Target: Mobilization protein, from unclassified Bradyrhizobium (possibly one domain of it): MDTTETKPKRIKRTPEQRLTALAAETARVEAEIQARDEREAKVVGAVVIRWAYDSPANAKQLVSIIDNDGLPDVDLRRVTDLLGRLHIFSMRQDPVPPTETEHS
Starting binder, a nanobody: QVQLQESGGGLVQSGGSLRLSCAASRNISSFSYLGWYRQAPGNQRELVASILRSGIAFYVDSVKGRFTISRDIAENTVYLQMNSLNPEDTAVYYCKGEENTSSSDEDYWGKGTQVTVSS

This is the structural model for those sequences.
């Protein structure tokens, strides 16, 4: 396991070189974490959108969750088309029964 | 107790404009959305425009570019600006608000205001 003997001492990095290497490694790890998180969000998002289309009531709930979340404007614009589709789907029930109050 | 009351309807010539108002008896921020519907004689009531709590607006295709929904939260009022009117826009216009709770949805409707567009 260890032939990593390489690391310690034959190469004398300056403190500035060591800071640069740490920054690069940190950025790499942060990118890996971000990529994992994005993959997970994509899968969960697809599941939630399918669930929203299971019924007008579910669609209404998802619209409310997203609309009330306080998203930055840029993120809200990214999902505006989806919100419109869900909103219209959620309204497929007749808005008022036309005969109930008029038959008397 | 919640009331929605429309105003601003009337008779207008083709090509003209009208602005409808819908005043609410309480804070319109409590509604998940507010919308304008219309009903022409012999037809079902149909959606015209909606505005979500966040302020995002949606329109049916027949009114896009001509109608604008807006609101003034401080005045508890929703508006429908109707430009380039034509006789096919003739209808009674209704304001609707919907509140969603964890246990139920509650719909509130105004009494309607007549819009008549003459040729």
């Amino acid at each position: 396991m260890d032939t990593t003997e390489t690391k310690p001492k034959r190469i004398k990095r300056t403190p500035e070189q060591r800071l640069t290497a740490l920054a690069a490694e940190t950025a790499r790890v942060e990118a890996e974490i971000q990529a994992r998180d994005e993959r997970e969000a994509k899968v969960v998002g697809a599941v939630v959108i399918r669930w929203a289309y299971d019924s007008p009531a579910n669609a209404k709930q998802l619209v409310s969750i997203i609309d009330n979340d306080g998203l930055p404007d840029v993120d809200l614009r990214r999902v505006t088309d989806l919100l419109g589709r869900l909103h219209i789907f959620s309204m497929r029930q007749d808005p008022v029964p036309p005969t109930e109050t008029e038959h008397s | 107790q919640v009331q929605l009351q429309e105003s601003g309807g009337g008779l207008v010539q083709s090509g003209g404009s009208l602005r409808l108002s819908c005043a609410a008896s309480r804070n319109i921020s409590s509604f998940s959305y507010l919308g304008w519907y219309r009903q022409a004689p012999g037809n079902q009531r149909e959606l015209v425009a909606s505005i979500l709590r966040s302020g995002i607006a949606f329109y049916v295709d027949s009114v896009k570019g001509r109608f604008t929904i807006s609101r003034d939260i401080a005045e508890n009022t929703v508006y429908l600006q109707m430009n380039s009117l034509n006789p096919e826009d003739t209808a009674v216009y209704y304001c609707k608000g919907e509140e969603n709770t964890s246990s139920s949805d509650e719909d509130y409707w105004g009494k309607g205001t007549q819009v008549t567009v003459s040729s």

The structures and binding changes below are what a computational model predicts, not what anyone has observed. Residue numbers simply count along each chain as shown.

## Step 1: S32R

Introduce S32R and what you get is essentially no predicted shift in binding against the parent, the best design so far, which here is the starting binder. S32 sits in CDR1 and only grazes the target's D67. R32 does more on paper: its side chain hydrogen-bonds to the backbone of the target's K60 and rests against K60 and S64. A plausible reading is that placing one positive charge beside another offsets the new contacts. The parent stays as it was.

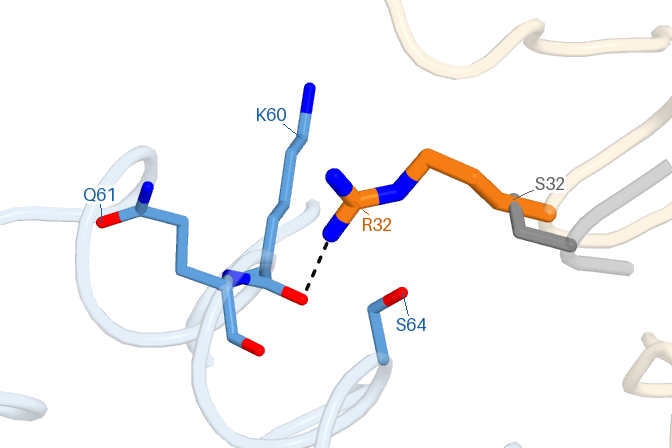
S32R in CDR1, with the old side chain in gray, the new one in orange and the target's K60, Q61 and S64 in blue. The close-ups each come from a single predicted structure, whose polar contacts are dashed; the text follows the consensus of the predictions, so the two can differ.

## Step 2: Y33F

Following Y33F, this binder is predicted to bind the target more weakly than the parent. Y33, also in CDR1, lies against the target's H87 and M91. The mutation removes only a hydroxyl and keeps the ring, but the model can't place F33 with any confidence. Y33 shows no hydrogen bond to the target through that hydroxyl, so the contacts don't explain the decline. Y33 stays.

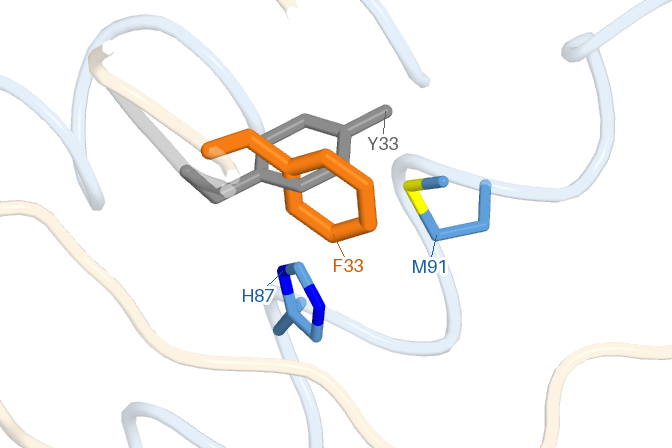
Y33F beside the target's H87 and M91.

## Step 3: F58D and N100Y

Binding with F58D and N100Y together is predicted to worsen sharply. F58, in CDR2, packs against the target's L83, G84 and H87, while N100, in CDR3, has no steady contact with the target. Neither replacement settles into a reliable position. Aspartate is probably a poor substitute for a ring that touches leucine, because it is small and charged. The two mutations aren't separated, though, so Y100 may share the blame. Neither is kept.

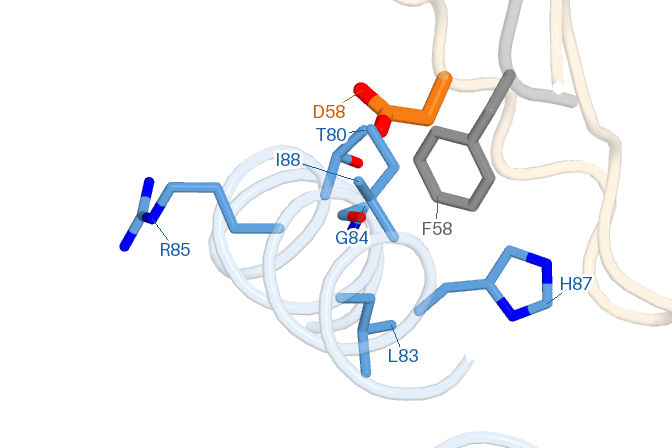
F58D near the target's T80, L83, G84, R85, H87 and I88.

## Step 4: S32T and Y33K

Honestly, the S32T, Y33K mutant looks like a large step backward in the model. In the parent, S32 barely meets the target's D67, and Y33 covers H87 and M91. Neither T32 nor K33 can be positioned with confidence. Lysine gives up the aromatic ring and brings a charge to a spot beside a methionine, which likely hurts, but the pair was changed together and the cause can't be pinned on one member. Both mutations are dropped.

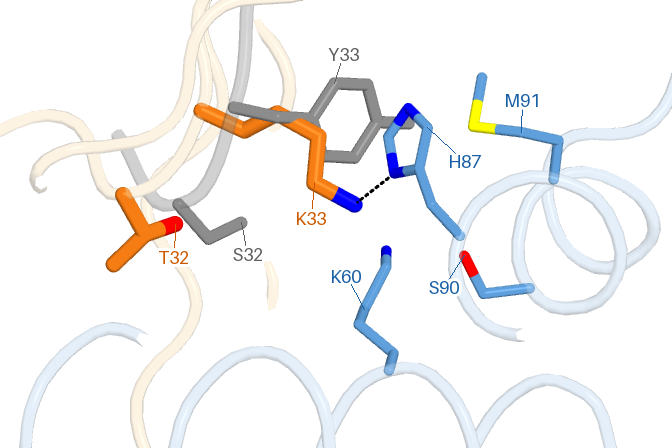
S32T and Y33K near the target's K60, H87, S90 and M91.

## Step 5: I56L, E98D and N100I

Following I56L, E98D and N100I, the complex with the target is predicted to be about as stable as the parent's. In CDR2, I56 packs on the target's L76, whereas L56 only lightly meets T80 and L83. In CDR3, E98 both packs on K60 and forms a salt bridge with it; D98 keeps the salt bridge but not the packing. I100 adds packing on K60 where N100 had no steady contact. Small gains and losses may cancel here, though the trio can't show which mutation does what. None is carried forward.

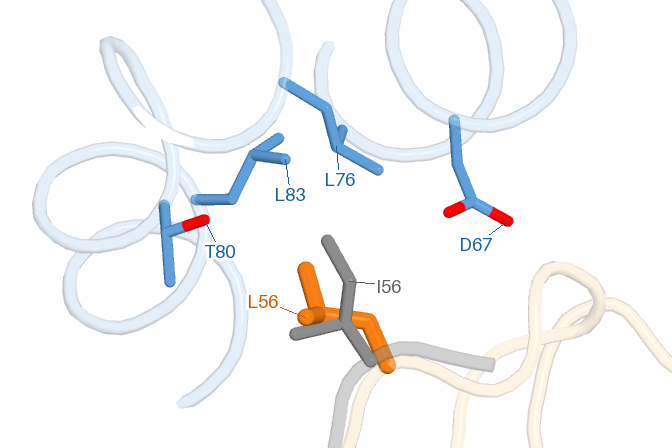
I56L near the target's D67, L76, T80 and L83.

## Step 6: L52G

Introduce L52G and what you get is a large predicted decline in binding. L52, in CDR2, packs on the target's V63, D67 and H87. Glycine has no side chain to make any of those contacts, and the model finds no dependable placement for the mutant. Since this is the only change, the loss belongs to position 52, and the missing leucine side chain is the likely reason. L52 stays.

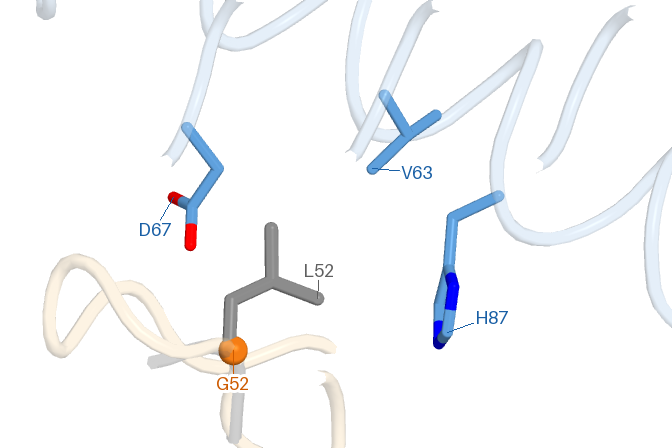
L52G laid onto the earlier design's pose, with the target's V63, D67 and H87.

## Step 7: Y33F, N100V and D105Q

Following Y33F, N100V and D105Q, this binder is predicted to bind the target more strongly than the parent. F33 packs on the target's H87 and M91, as Y33 did, and also reaches K60 and V63. V100 rests on K60, Q61 and S64, where N100 had no steady contact. In CDR3, D105 gives up its salt bridge with K60; Q105 instead hydrogen-bonds through its side chain to the backbone of A57 and packs on A57 and K60. One cost is that the binder's K96 now sits close to the target's K60, positive against positive.

The wider contact probably helps, but the credit belongs to the set. Y33F alone was predicted to weaken the starting binder, so its value appears to depend on its surroundings. All three mutations are carried forward in a new parent.

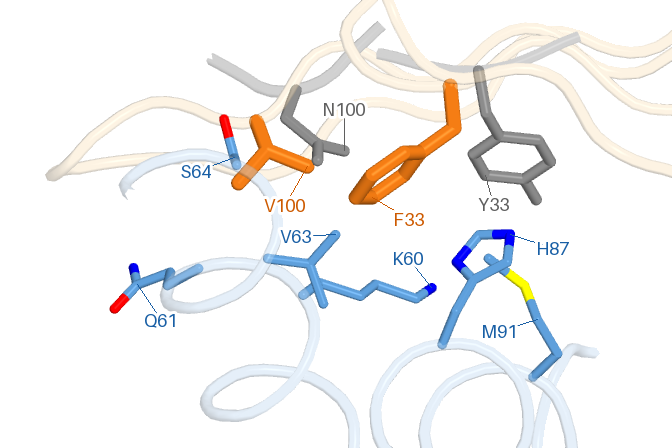
Y33F and N100V with the target's K60, Q61, V63, S64, H87 and M91.

## Step 8: V100Q

Binding with V100Q is predicted to worsen greatly. In the new parent, V100 packs on the target's K60, Q61 and S64. Glutamine is longer and polar, and the model offers no trustworthy position for it. The likely reason is that a polar amide is costlier to tuck against the target than valine's compact, apolar side chain. As a single mutation, this ties the loss to position 100. V100 stays.

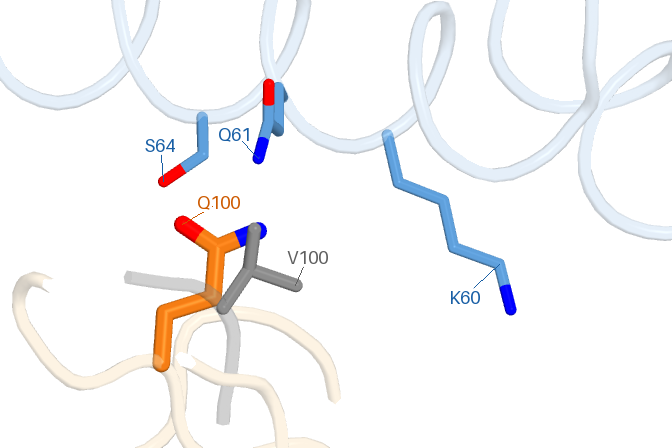
V100Q laid onto the earlier design's pose, with the target's K60, Q61 and S64.

## Step 9: S54I

Honestly, the S54I mutant looks like a large step backward by prediction. S54, in CDR2, hydrogen-bonds to the target's D67 twice over, through its backbone and through its side chain. Isoleucine's side chain can't form hydrogen bonds, and the mutant has no well-defined pose. Losing the hydroxyl beside an acidic residue is the probable cause. S54 stays.

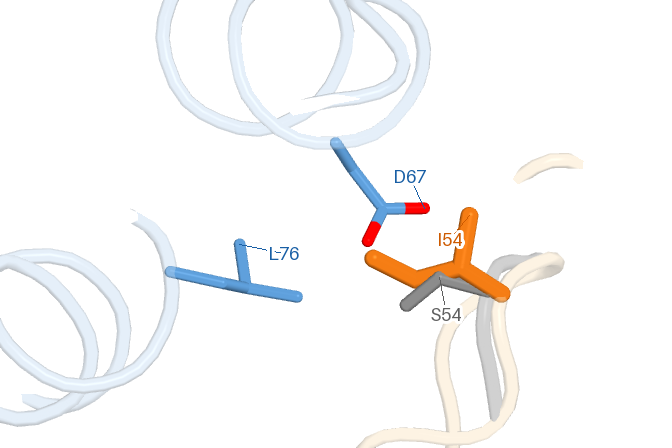
S54I laid onto the earlier design's pose, with the target's D67 and L76.

## Step 10: S32N and L52P

Following S32N and L52P, the complex with the target is predicted to be far less stable. S32 has only a slight contact with the target's S64 in this parent, while L52 packs on V63 and D67. Neither N32 nor P52 is placed reliably. Proline is smaller than leucine and stiffens the backbone, so it is a likely contributor, in keeping with the loss seen for L52G. The pairing still leaves N32's share unknown. Neither mutation is kept.

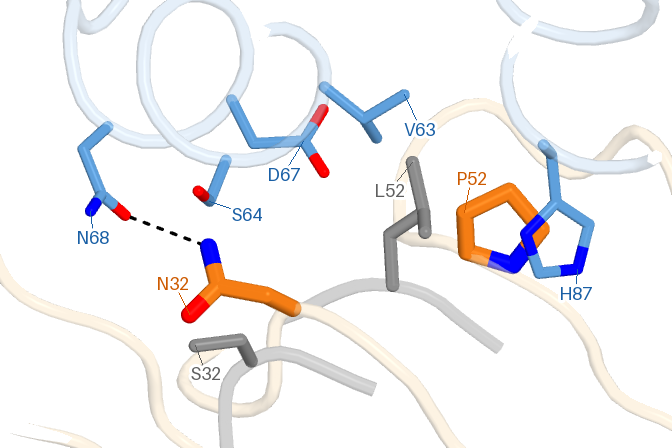
S32N and L52P near the target's V63, S64, D67, N68 and H87.

## Step 11: S50T and L52V

Introduce S50T and L52V and what you get is a large predicted decline in binding. Here the model does show the new contacts. S50, in CDR2, hydrogen-bonds to the target's H87 and packs on it; T50 keeps only the packing. V52 still meets D67 but no longer touches V63. Elsewhere, the binder's framework residue W109 loses its packing on P97. Valine is shorter than leucine, which may explain the lost reach to V63, but the two mutations can't be weighed separately. The parent is unchanged.

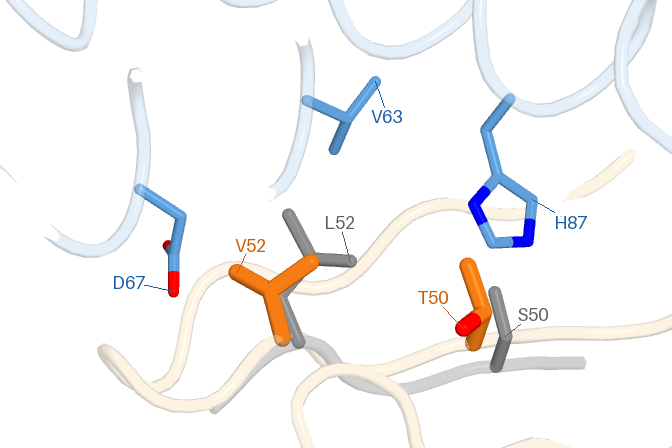
S50T and L52V near the target's V63, D67 and H87.

## Step 12: S32W

Following S32W, this binder is predicted to bind the target more weakly. W32 gains plenty, packing on the target's K60, V63 and S64 where S32 made only slight contact. Its neighbors pay for it: F33 loses its packing on K60 and V63, and S50 loses its packing on H87. The bulky ring system probably crowds side chains that were already well placed. S32 stays.

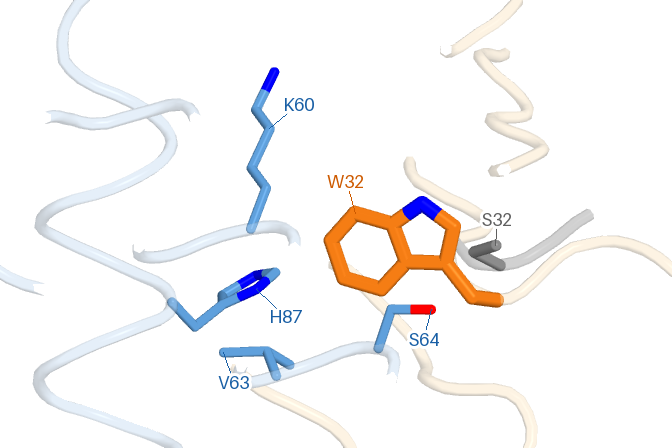
S32W near the target's K60, V63, S64 and H87.

## Step 13: E98D

Binding with E98D is predicted to improve. E98 forms a salt bridge with the target's K60 but also sits close to D94, negative against negative. D98 keeps the salt bridge and is no longer listed near D94. The change isn't free, since the binder's Y37 loses a hydrogen bond to D94. A tentative reading is that the shorter acid keeps the attraction while easing the repulsion. E98D is carried forward in a new parent.

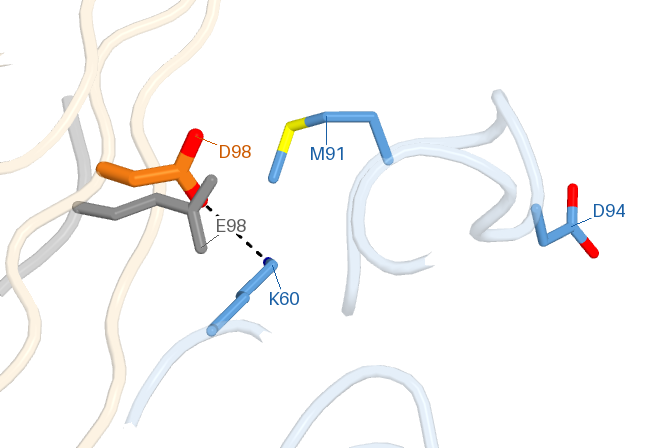
E98D near the target's K60, M91 and D94.

## Step 14: S54R, I56P and F58G

Honestly, the S54R, I56P, F58G mutant looks like a large step backward in the model. All three positions lie in CDR2 and all touch the target: S54 hydrogen-bonds to D67, I56 packs on L76, and F58 packs on L83, G84 and H87. None of the replacements is placed with confidence. Glycine, for one, has no side chain to cover what F58 covered, which likely contributes. With three contact residues replaced at once, the loss can't be divided among them. None is kept.

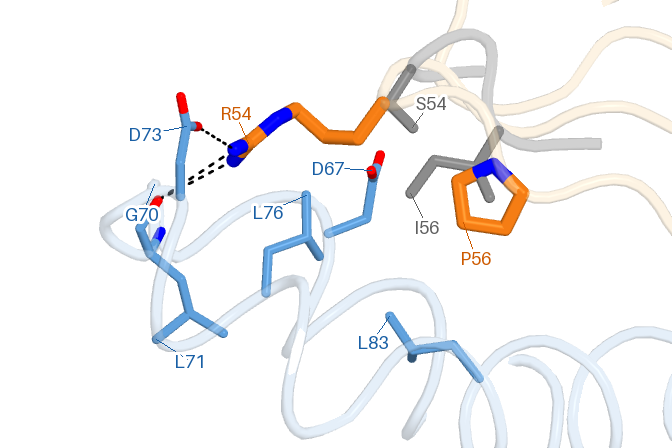
S54R and I56P near the target's D67, G70, L71, D73, L76 and L83.

## Step 15: S54D

Following S54D, the complex with the target is predicted to be far less stable. D54 keeps the backbone hydrogen bond to the target's D67 and packs on it, but the side-chain hydrogen bond is gone. Two negative charges now sit close together, and their repulsion is the likely reason for the loss. S54 stays.

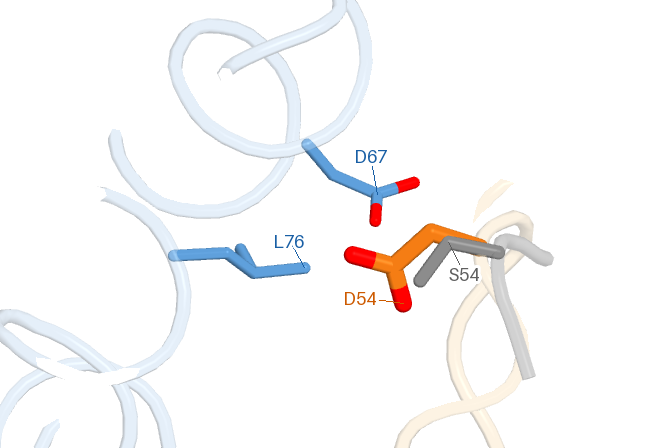
S54D near the target's D67 and L76.

## Step 16: F33W and F58V

Introduce F33W and F58V and what you get is a predicted improvement in binding. W33 touches the same target residues as F33: K60, V63, S64, H87 and M91. V58 gives up L83, keeps G84 and H87, and picks up I88. Tryptophan's larger aromatic surface may strengthen the packing at 33, while valine keeps 58 apolar. The two arrive together, so neither earns the credit alone. Both are carried forward in a new parent.

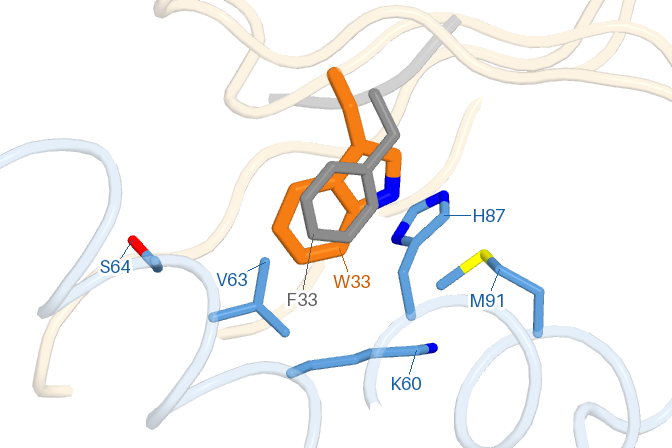
F33W near the target's K60, V63, S64, H87 and M91.

## The final design

This last parent is the best design overall, and it is predicted to bind far more strongly than the starting binder. It differs at five positions: Y33W, F58V, E98D, N100V and D105Q. The model's confidence in its interface is moderate.

Final binder: QVQLQESGGGLVQSGGSLRLSCAASRNISSFSWLGWYRQAPGNQRELVASILRSGIAVYVDSVKGRFTISRDIAENTVYLQMNSLNPEDTAVYYCKGDEVTSSSQEDYWGKGTQVTVSS

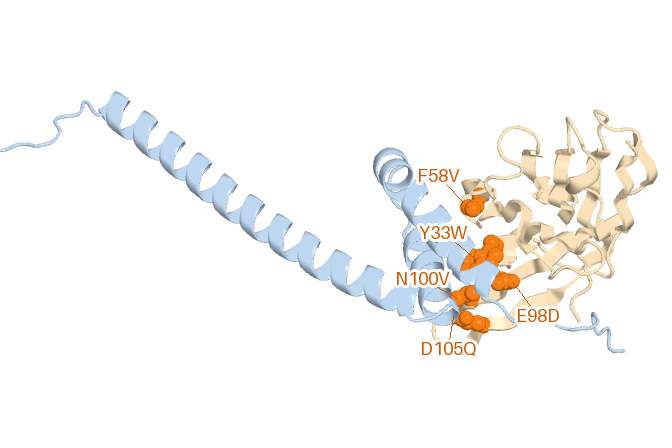
The whole final complex, with the target in pale blue, the binder in pale orange and the side chains that differ from the start as orange spheres.

## What this target wants from a binder

The predictions favor a CDR2 that stays close to its original form. Position 52 wants leucine, packed on the target's V63, D67 and H87: glycine alone is predicted to cost a great deal, and proline and valine each appear in pairs that fail badly. Position 54 wants serine, small and able to hydrogen-bond to D67. Isoleucine and aspartate each lose heavily there on their own, and arginine does no better within a trio. Position 58 appears to want an apolar side chain. Valine is part of a gain, while aspartate and glycine belong to large losses, though none was tested alone.

Position 33 seems to want a broad aromatic side chain against K60, V63, H87 and M91. Tryptophan is in the best design, but phenylalanine helped only in company, and lysine was tried only alongside another mutation. Its neighbor, position 32, is best left as serine: arginine gains nothing and tryptophan crowds the site.

In CDR3, position 98 wants an acid to pair with K60, with aspartate favored over glutamate in the improved binder. The reason remains open, because D98 sits near the target's D94 again in the final complex. Position 100 favors valine over glutamine. Glutamine at 105 comes with a winning set, so its own worth is unproven.

What the predictions advise against is acid facing D67, polar or missing side chains where the binder packs, and added bulk beside position 33. R53, which hydrogen-bonds to D67 and N68, and K96, which forms a salt bridge with D94 yet sits near K60, were never varied, so their importance is still a guess.